The target was an SgcJ/EcaC family oxidoreductase from Bradyrhizobium: MSVSIAQAGPKEDAARLVERWSKAFADADLDGIVSLYAPEATMIGTFGKVVMTKPEQIRKYFEATILNSRPNTVALQSAETLLIDERTVVLAGFDTISGVMKDGQPYSSVGRVTFVIAKQGSDWKIVHLHRSPLPKT

The starting antibody Fv, with its heavy chain (HC) and light chain (LC) each numbered sequentially, was: VH: QVQLVQSGAEVKKPGSSVKVSCKASGYTLTHPSTNWVRQAPGQGLEWMGRVNLNNGQTDYAEKFKKRVTITADKSTSTAYMELSSLRSEDTAVYYCARINDETFGRAYWGQGTLVTVSS VL: EIVLTQSPDFQSVTPKEKVTITCSANSAVQFVYWYQQKPDQSPKLWVHGTTNLASGVPSRFSGSGSGTDFTLTINSLEAEDAATYYCHHKGILTATFGGGTKVEIK

This is the structural model for those sequences.
């Protein structure tokens, strides 16, 4: 009896992780966001001046972002995957983050984003995220 | 500007295969993925799959993944779509498109290739 | 897999009247895109990011919606707007199109 359902591969698992991250961020689910990061993950935020290297730095980053600019739409719209090996995928592309500022004004921001996603044990985790604003022309 | 030029119309018998080409020319700072979309007569658009011209990676629609093979020749900036085990309902216009830059309001489509499957 | 269902399939509309085209997704999506296609022509990007008009698109067009329900509106139909309109969604790896809505001048 053959199995009719193909098992998802590394790039599908990585894409699913980014979708979970996007939903958690759009829902302002701080615990949900942080749970997707590996303990040793590094991150550079959109306007950040440091490389965050500790879970508490990443948590504080999202806590502040949610407080000051509550998102309600987070989507990776134009992306490419690079399969490094069966346990490591790079996703690079452009995302849109929009929502409402603290003062009630709407905002929309397109950024350049790179996720490095690795399988650690049985779980896929973000090991690195870099987001920067679009360059001005 | 990117231009996409496709190979010419084809008439095929059921059970055979067809391979359509799509050559990109012009300025190349656009997203390197070429998508394939088909449209049967009087019907809507169906996304079939895509290939990244730089690294050859592909993604396929579930409906087509057992019969379609999409490939790239980086040296000629050409993508190919091969559809096997052709049936009469595969009669359609097949488009290639660079649409990953839609986020920025840019999309580029080939002229379409009519593939007719008849006995 | 995201499935987009458009409604209506067809509408014939008096010039200068309002046209409303809907697109429903089987689960929530963040954005949709709209294409216009005229007979024997390739599709043209019409709206991106749900609400942003592509270059050269007249201001009588507007896009709106969120979640599972999206709308393309033509405030006052002109002769050149007769075409088929498709909603479109891009996921990270794959893409899909709605079934299309053909708009004709009555």
């Amino acid at each position: 009896m053959s199995v009719s359902i193909a098992q998802a591969g590394p790039k599908e698992d990585a894409a699913r992780l980014v979708e979970r991250w996007s939903k958690a961020f759009a829902d302002a689910d701080l615990d949900g966001i942080v749970s997707l990061y590996a303990p040793e993950a590094t991150m550079i935020g959109t306007f950040g001046k440091v490389v965050m290297t500790k879970p508490e730095q990443i948590r504080k980053y999202f806590e502040a972002t949610i407080l000051n600019s509550r998102p309600n739409t987070v989507a990776l719209q134009s992306a490419e995957t690079l399969l490094i090996d069966e346990r490591t995928v790079v996703l690079a592309g452009f995302d849109t983050i929009s929502g409402v500022m603290k003062d009630g004004q709407p905002y929309s921001s397109v950024g350049r984003v790179t996720f490095v996603i690795a399988k650690q044990g049985s779980d896929w985790k973000i090991v690195h995220l870099h987001r920067s604003p679009l360059p001005k022309t | 500007q990117v231009q996409l030029v496709q190979s010419g119309a084809e008439v095929k018998k059921p059970g055979s295969s067809v391979k359509v080409s799509c050559k990109a020319s012009g300025y190349t700072l656009t997203h390197p993925s070429t998508n394939w979309v088909r449209q049967a007569p009087g019907q809507g658009l169906e996304w079939m799959g895509r290939v990244n011209l730089n690294n050859g990676q592909t993604d396929y629609a579930e409906k087509f993944k057992k019969r379609v093979t999409i490939t790239a020749d980086k040296s000629t900036s050409t993508a190919y779509m091969e559809l096997s085990s052709l049936r009469s309902e595969d009669t359609a216009v097949y488009y290639c498109a660079r649409i990953n830059d839609e986020t920025f309001g840019r999309a580029y489509w080939g002229q379409g290739t009519l593939v007719t499957v008849s006995s | 897999e995201i499935v987009l269902t458009q409604s209506p399939d067809f509408q014939s509309v008096t010039p200068k009247e309002k046209v409303t085209i809907t697109c429903s997704a089987n689960s929530a999506v963040q954005f949709v895109y709209w294409y216009q296609q005229k007979p024997d022509q390739s599709p043209k990007l019409w709206v991106h990011g749900t609400t942003n008009l592509a270059s050269g698109v007249p201001s009588r067009f507007s896009g709106s919606g969120s979640g599972t329900d999206f709308t393309l509106t033509i405030n006052s139909l002109e002769a050149e707007d007769a075409a088929t309109y498709y909603c479109h969604h891009k996921g990270i790896l794959t893409a899909t199109f709605g079934g299309g809505t053909k708009v004709e001048i009555k």

All structures and effects on binding described here were computed from models of the complex, and none was measured.

The first step, LC Y33F, was predicted to be harmless but brought no gain. The tyrosine had formed a hydrogen bond with target Q77, whereas phenylalanine, lacking the hydroxyl, only grazed that residue. The bond therefore appeared to contribute little, and the starting design remained the running best.

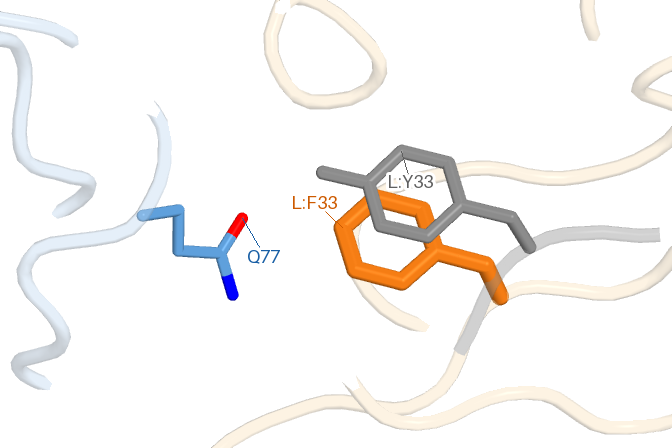
LC Y33F beside target Q77, with the old side chain in gray, the new one in orange and the target in blue. Here and below, any dashes link polar atoms that lie close in one sampled model; the text goes by what most predictions agree on, which may be fewer bonds.

HC I99L ranked higher and became the running best. Neither side chain at this CDR-H3 position made lasting contact with the target. Elsewhere, HC R50 and N55 gained hydrogen bonds to the backbone of target A79 and T81, respectively, and HC N55 settled against target L82, while HC H31 loosened from target E80 and HC Q57 lost its bond to the T81 backbone. The benefit was probably indirect, perhaps a small repositioning of the loops.

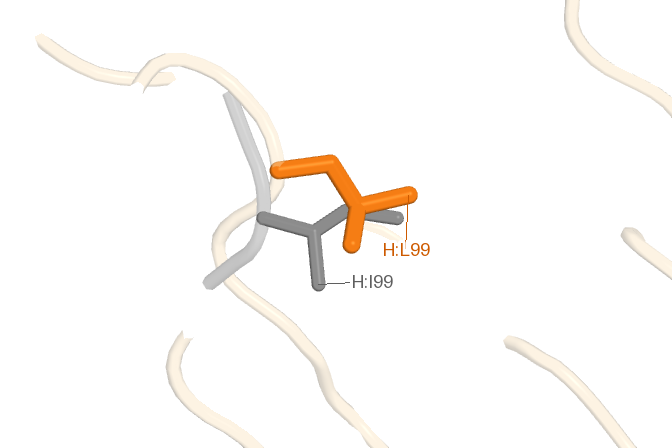
HC I99L, with no target residue near enough to be shown.

With HC H31K + N55Q + Q57T, the design came out far behind in the prediction. In CDR-H2, N55 and Q57 had bonded to the backbone of target T81 and L83 and rested on the leucines of that strand, while H31 in CDR-H1 had only brushed target E80. The variant could not be placed reliably on the target. Changing the reach of both amide-bearing positions may have broken their hold, but no single substitution could be blamed.

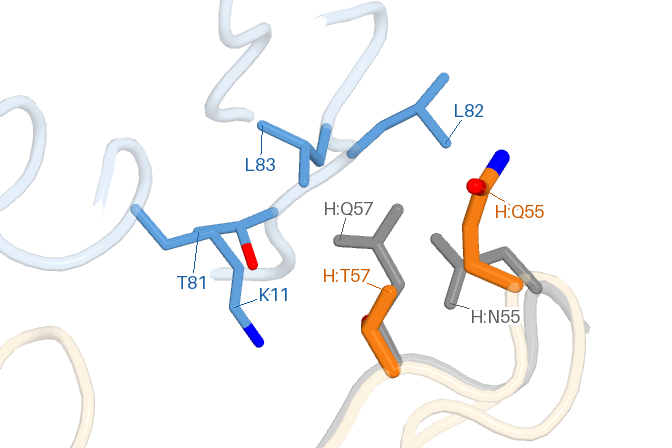
HC N55Q + Q57T, overlaid on the earlier pose, near target K11, T81, L82 and L83.

HC N55S + HC F104A + LC L93F was computed to be strongly unfavorable. HC F104 in CDR-H3 had covered the hydrophobic target residues F94, V110 and L134, LC L93 in CDR-L3 had lain against the target helix at K11, E12 and A15, and HC N55 had held the target T81 backbone. No dependable binding geometry emerged. Removing the ring from a hydrophobic patch was one plausible cause, although this step did not isolate it.

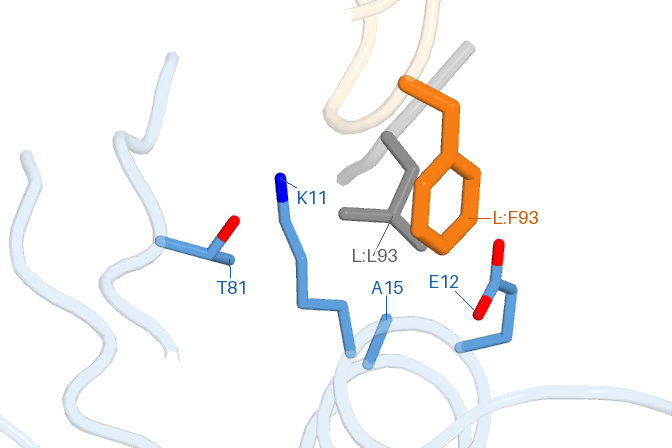
LC L93F with target K11, E12, A15 and T81.

The combination HC N55H + LC Q30K + LC F31L ranked far higher and was carried forward. HC H55 preserved the asparagine's bond to the target T81 backbone and its contact with L82. In CDR-L1, K30 kept the bond to the target V74 backbone, and the smaller L31 still met target A75 and Q77 but no longer T73 or T96. HC T103 gained contact with target Q77. These modest differences did not explain the size of the gain or reveal which substitution produced it.

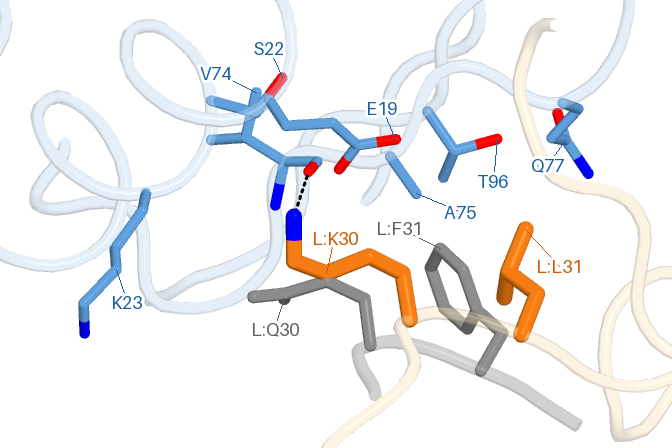
LC Q30K + F31L near target V74, A75, Q77 and T96.

HC N100S + LC K30D + LC L31N ranked far below the running best. HC N100 in CDR-H3 had formed hydrogen bonds along target S78, A79 and E80, whereas serine maintained no contact. LC D30 still touched target A75 but lost the V74 backbone bond, and the polar LC N31 scarcely reached target A75 and Q77. Both chains thus seemed to loosen their grip on the same stretch of strand.

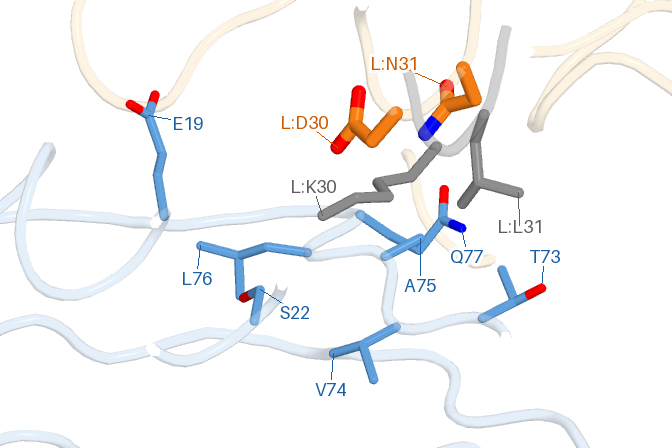
LC K30D + L31N alongside target residues T73 to Q77.

The next step, HC S33N + HC D59Y + LC L93N, was predicted to be very harmful. HC S33 in CDR-H1 had hydrogen-bonded to target E80, HC D59 in CDR-H2 had formed a salt bridge with target K11, and LC L93 had supplied a nonpolar surface for the helix. The variant's placement was too uncertain to assign new contacts. Tyrosine cannot replace the charge of aspartate, so losing the salt bridge may have contributed.

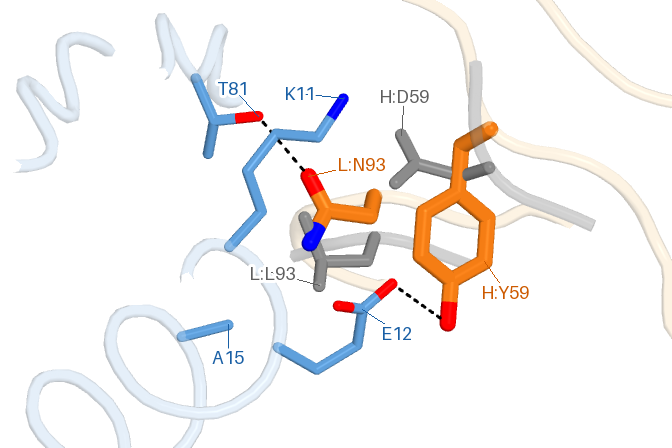
LC L93N + HC D59Y around target K11, E12, A15 and T81.

HC P32R + S33P + D59F also fell far behind in the prediction. HC P32 had rested against target E80, next to the hydrogen bonds from HC S33. Proline at position 33 offers neither a hydroxyl nor a backbone NH, and phenylalanine at 59 has no charge to pair with target K11. Either loss could have mattered, but no trustworthy pose was available to check this.

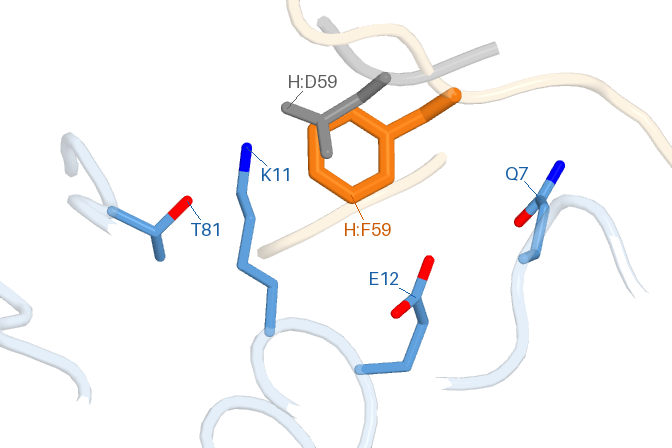
HC D59F near target Q7, K11, E12 and T81.

HC H31S + D101M + R106F came out ahead in the prediction and became the running best. In CDR-H3, D101 had made no persistent target contact, whereas M101 lay against target F94, a suitable partner for a flexible nonpolar side chain. HC F106, like the arginine before it, stayed off the target, and HC S31 gave up most of the histidine's contact with target E80. HC Q57 also gained a hydrogen bond to target K11. The added hydrophobic contact was a likely contributor, though the substitutions were not tested separately.

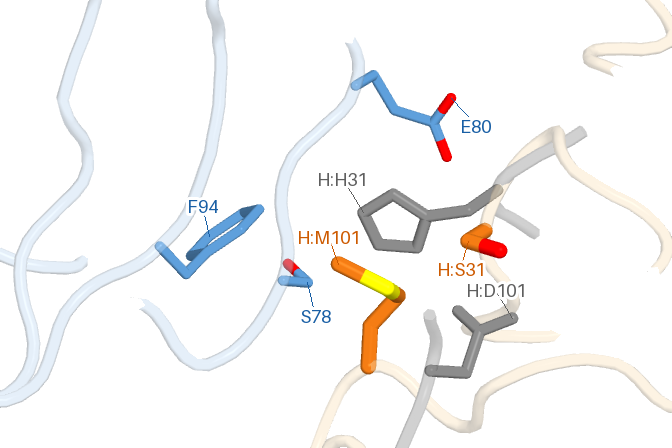
HC D101M + H31S with target S78, E80 and F94.

For HC N52H + Q57Y + F104G, the computed effect was strongly unfavorable. In CDR-H2, H52 retained a hydrogen bond to target E80, and Y57 kept the L83 backbone bond but lost the bond to target K11. Glycine at HC 104 left target F94 and V110 without the ring's cover and hardly reached Q77 and S78. That was the most conspicuous loss, although the other substitutions may have shared the cost.

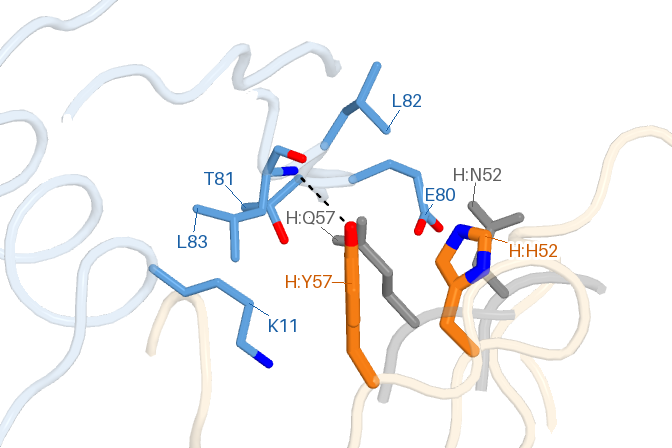
HC Q57Y + N52H beside target K11 and E80 to L83.

HC T58S + LC K30Q + LC V32M ranked about level with the running best and was not kept. HC position 58 only skimmed target K11 with either side chain, and LC position 32 had no stable target contact before or after. LC Q30 stayed against target A75 but lost the T73 contact and the V74 backbone bond. This suggested that a positive charge at LC 30 was not essential.

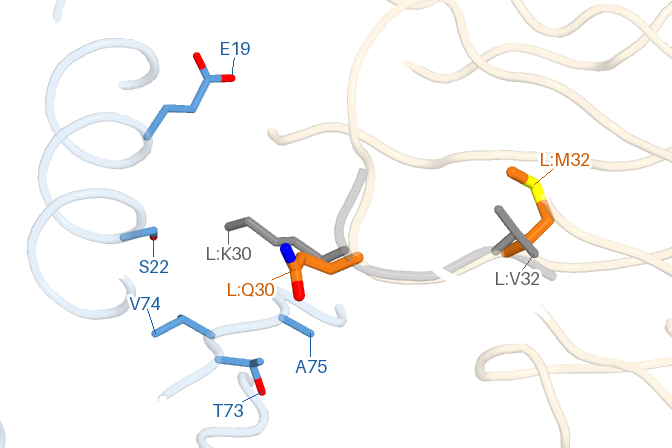
LC K30Q + V32M near target T73, V74 and A75.

The single substitution HC N52F was predicted to be very harmful. Asparagine had hydrogen-bonded to target E80, while the phenyl ring merely pressed against it. The bonds from HC S33 to E80 and from HC R50 to the target A79 backbone also disappeared. A bulky nonpolar group here apparently deprived the carboxylate of polar partners.

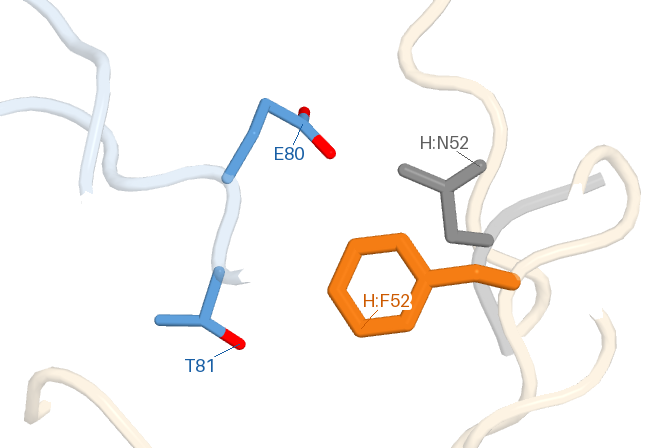
HC N52F next to target E80 and T81.

HC S31D + HC F104Y + LC L31M ranked lower. HC D31 brought a negative charge close to target E80, where serine had been neutral. HC Y104 retained contact with target Q77, S78 and F94 but not V110, and LC M31 settled against Q77. Charge repulsion and a poorer fit of the hydroxyl-bearing ring were both reasonable explanations, and the step did not distinguish them.

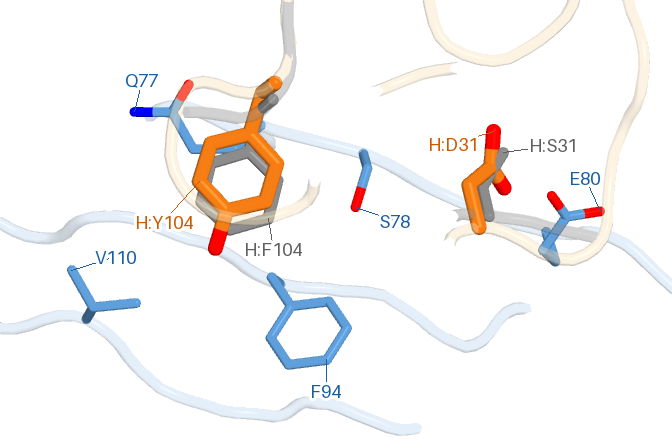
HC F104Y + S31D with target Q77, S78, E80, F94 and V110.

On its own, HC F104Q came out far behind in the prediction. Glutamine still met target Q77 and F94 and added a hydrogen bond to S78, but it lost V110. LC K30 also lost its bond to the target V74 backbone. The new polar interaction evidently could not make up for an aromatic ring on this partly hydrophobic surface, in keeping with the earlier variants that carried alanine or glycine here.

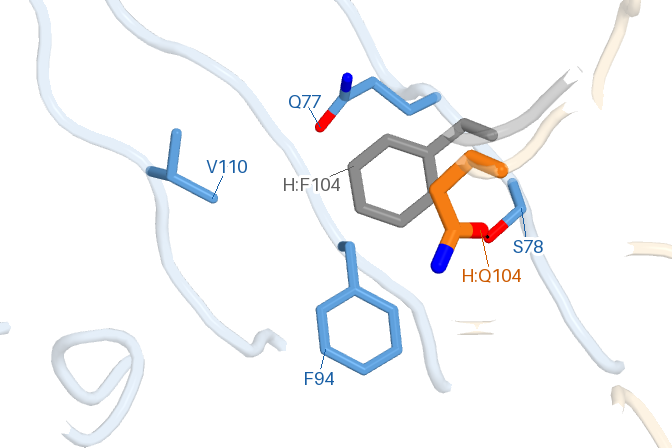
HC F104Q among target Q77, S78, F94 and V110.

HC S33R was computed to be highly unfavorable. In place of serine's hydrogen bond, arginine formed a salt bridge with target E80 and bonded to the A79 backbone, while HC R50 lost its own bond to that backbone. The new contacts looked attractive and did not by themselves explain the result. One possibility was that a long, positively charged side chain crowded a site already served by HC R50.

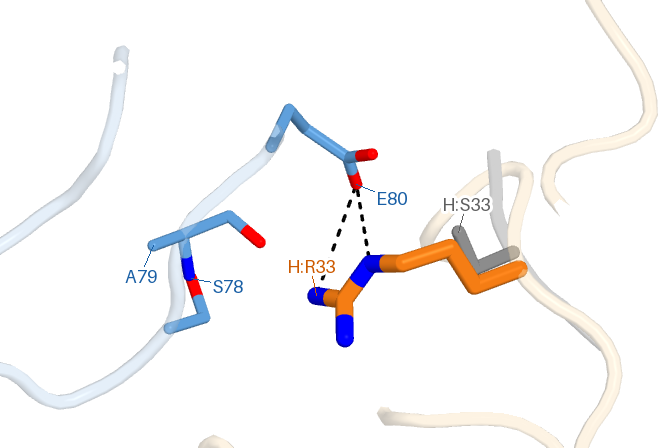
HC S33R beside target S78, A79 and E80.

A design carrying HC F104W + LC I92L + LC L93F ranked far lower. LC I92 had nestled among target A15, V18, E19, L76 and L91, where helix meets sheet, with LC L93 alongside on the helix and HC F104 over target F94 and V110. The variant had no well-defined position on the target. Larger rings and altered branching may have spoiled the fit even though all the side chains remained hydrophobic.

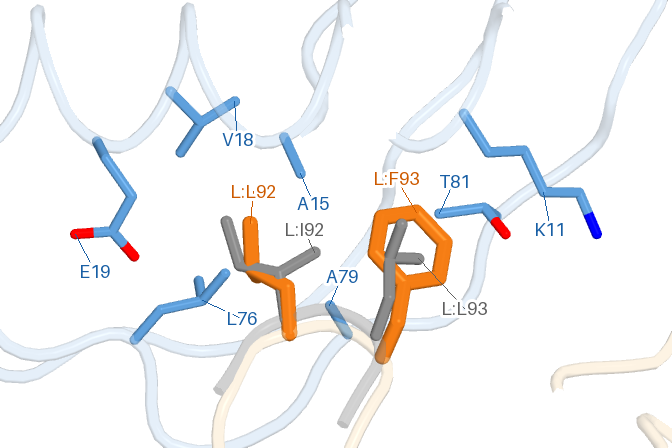
LC I92L + L93F near target K11, A15, V18, E19, L76 and T81.

HC Q57F was predicted to be strongly harmful. Glutamine had hydrogen-bonded to target K11 and the L83 backbone, whereas phenylalanine only leaned on target L82. Nearby HC H55 lost both its contact with L82 and its bond to the target T81 backbone. The ring, unable to make glutamine's hydrogen bonds, may also have displaced this neighbor.

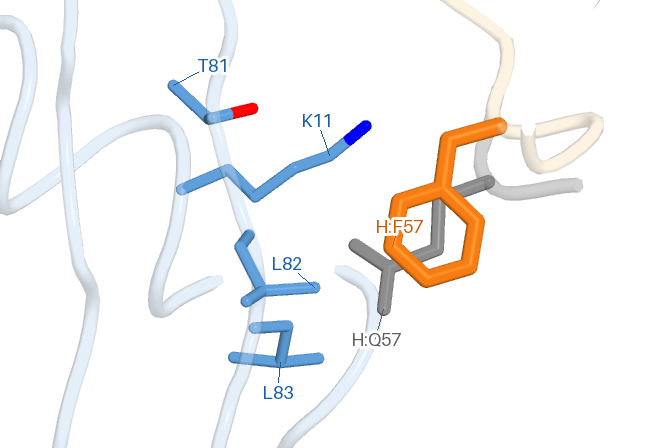
HC Q57F with target K11, T81, L82 and L83.

The overall best design carried HC H31S + N55H + I99L + D101M + R106F and LC Q30K + F31L. It ranked far above the starting design, and its interface was predicted with confidence.

Its sequence was: VH: QVQLVQSGAEVKKPGSSVKVSCKASGYTLTSPSTNWVRQAPGQGLEWMGRVNLNHGQTDYAEKFKKRVTITADKSTSTAYMELSSLRSEDTAVYYCARLNMETFGFAYWGQGTLVTVSS VL: EIVLTQSPDFQSVTPKEKVTITCSANSAVKLVYWYQQKPDQSPKLWVHGTTNLASGVPSRFSGSGSGTDFTLTINSLEAEDAATYYCHHKGILTATFGGGTKVEIK

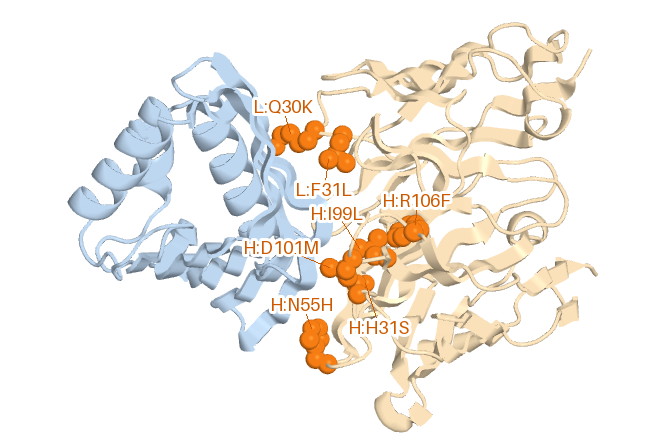
The final complex, with the target in pale blue, the binder in pale orange and side chains that differ from the start as orange spheres.

Taken together, the predictions favored a binder that followed the target's T73 to L83 stretch with hydrogen bonds and covered the adjacent nonpolar surfaces. Target E80 was best served by small, neutral hydrogen-bonding residues, HC S33 and N52, and target K11 and the L83 backbone by glutamine at HC 57. The patch at target F94 and V110 favored phenylalanine at HC 104. Support for other features came only from combined substitutions: methionine at HC 101 against target F94, histidine at HC 55 on the T81 backbone, aspartate at HC 59 opposite K11, and the aliphatic LC I92 and L93 on the helix. Leucine at HC 99 helped without a steady target contact, while the hydroxyl of LC Y33 and the charge of LC K30 appeared dispensable.

The predictions disfavored bulky residues beside target E80, even an oppositely charged one, and probably an acidic residue there as well. They also argued against trading the amides at HC 52 and 57 for phenyl rings, and against making HC 104 smaller, larger or more polar, since every design that replaced its phenylalanine ranked lower.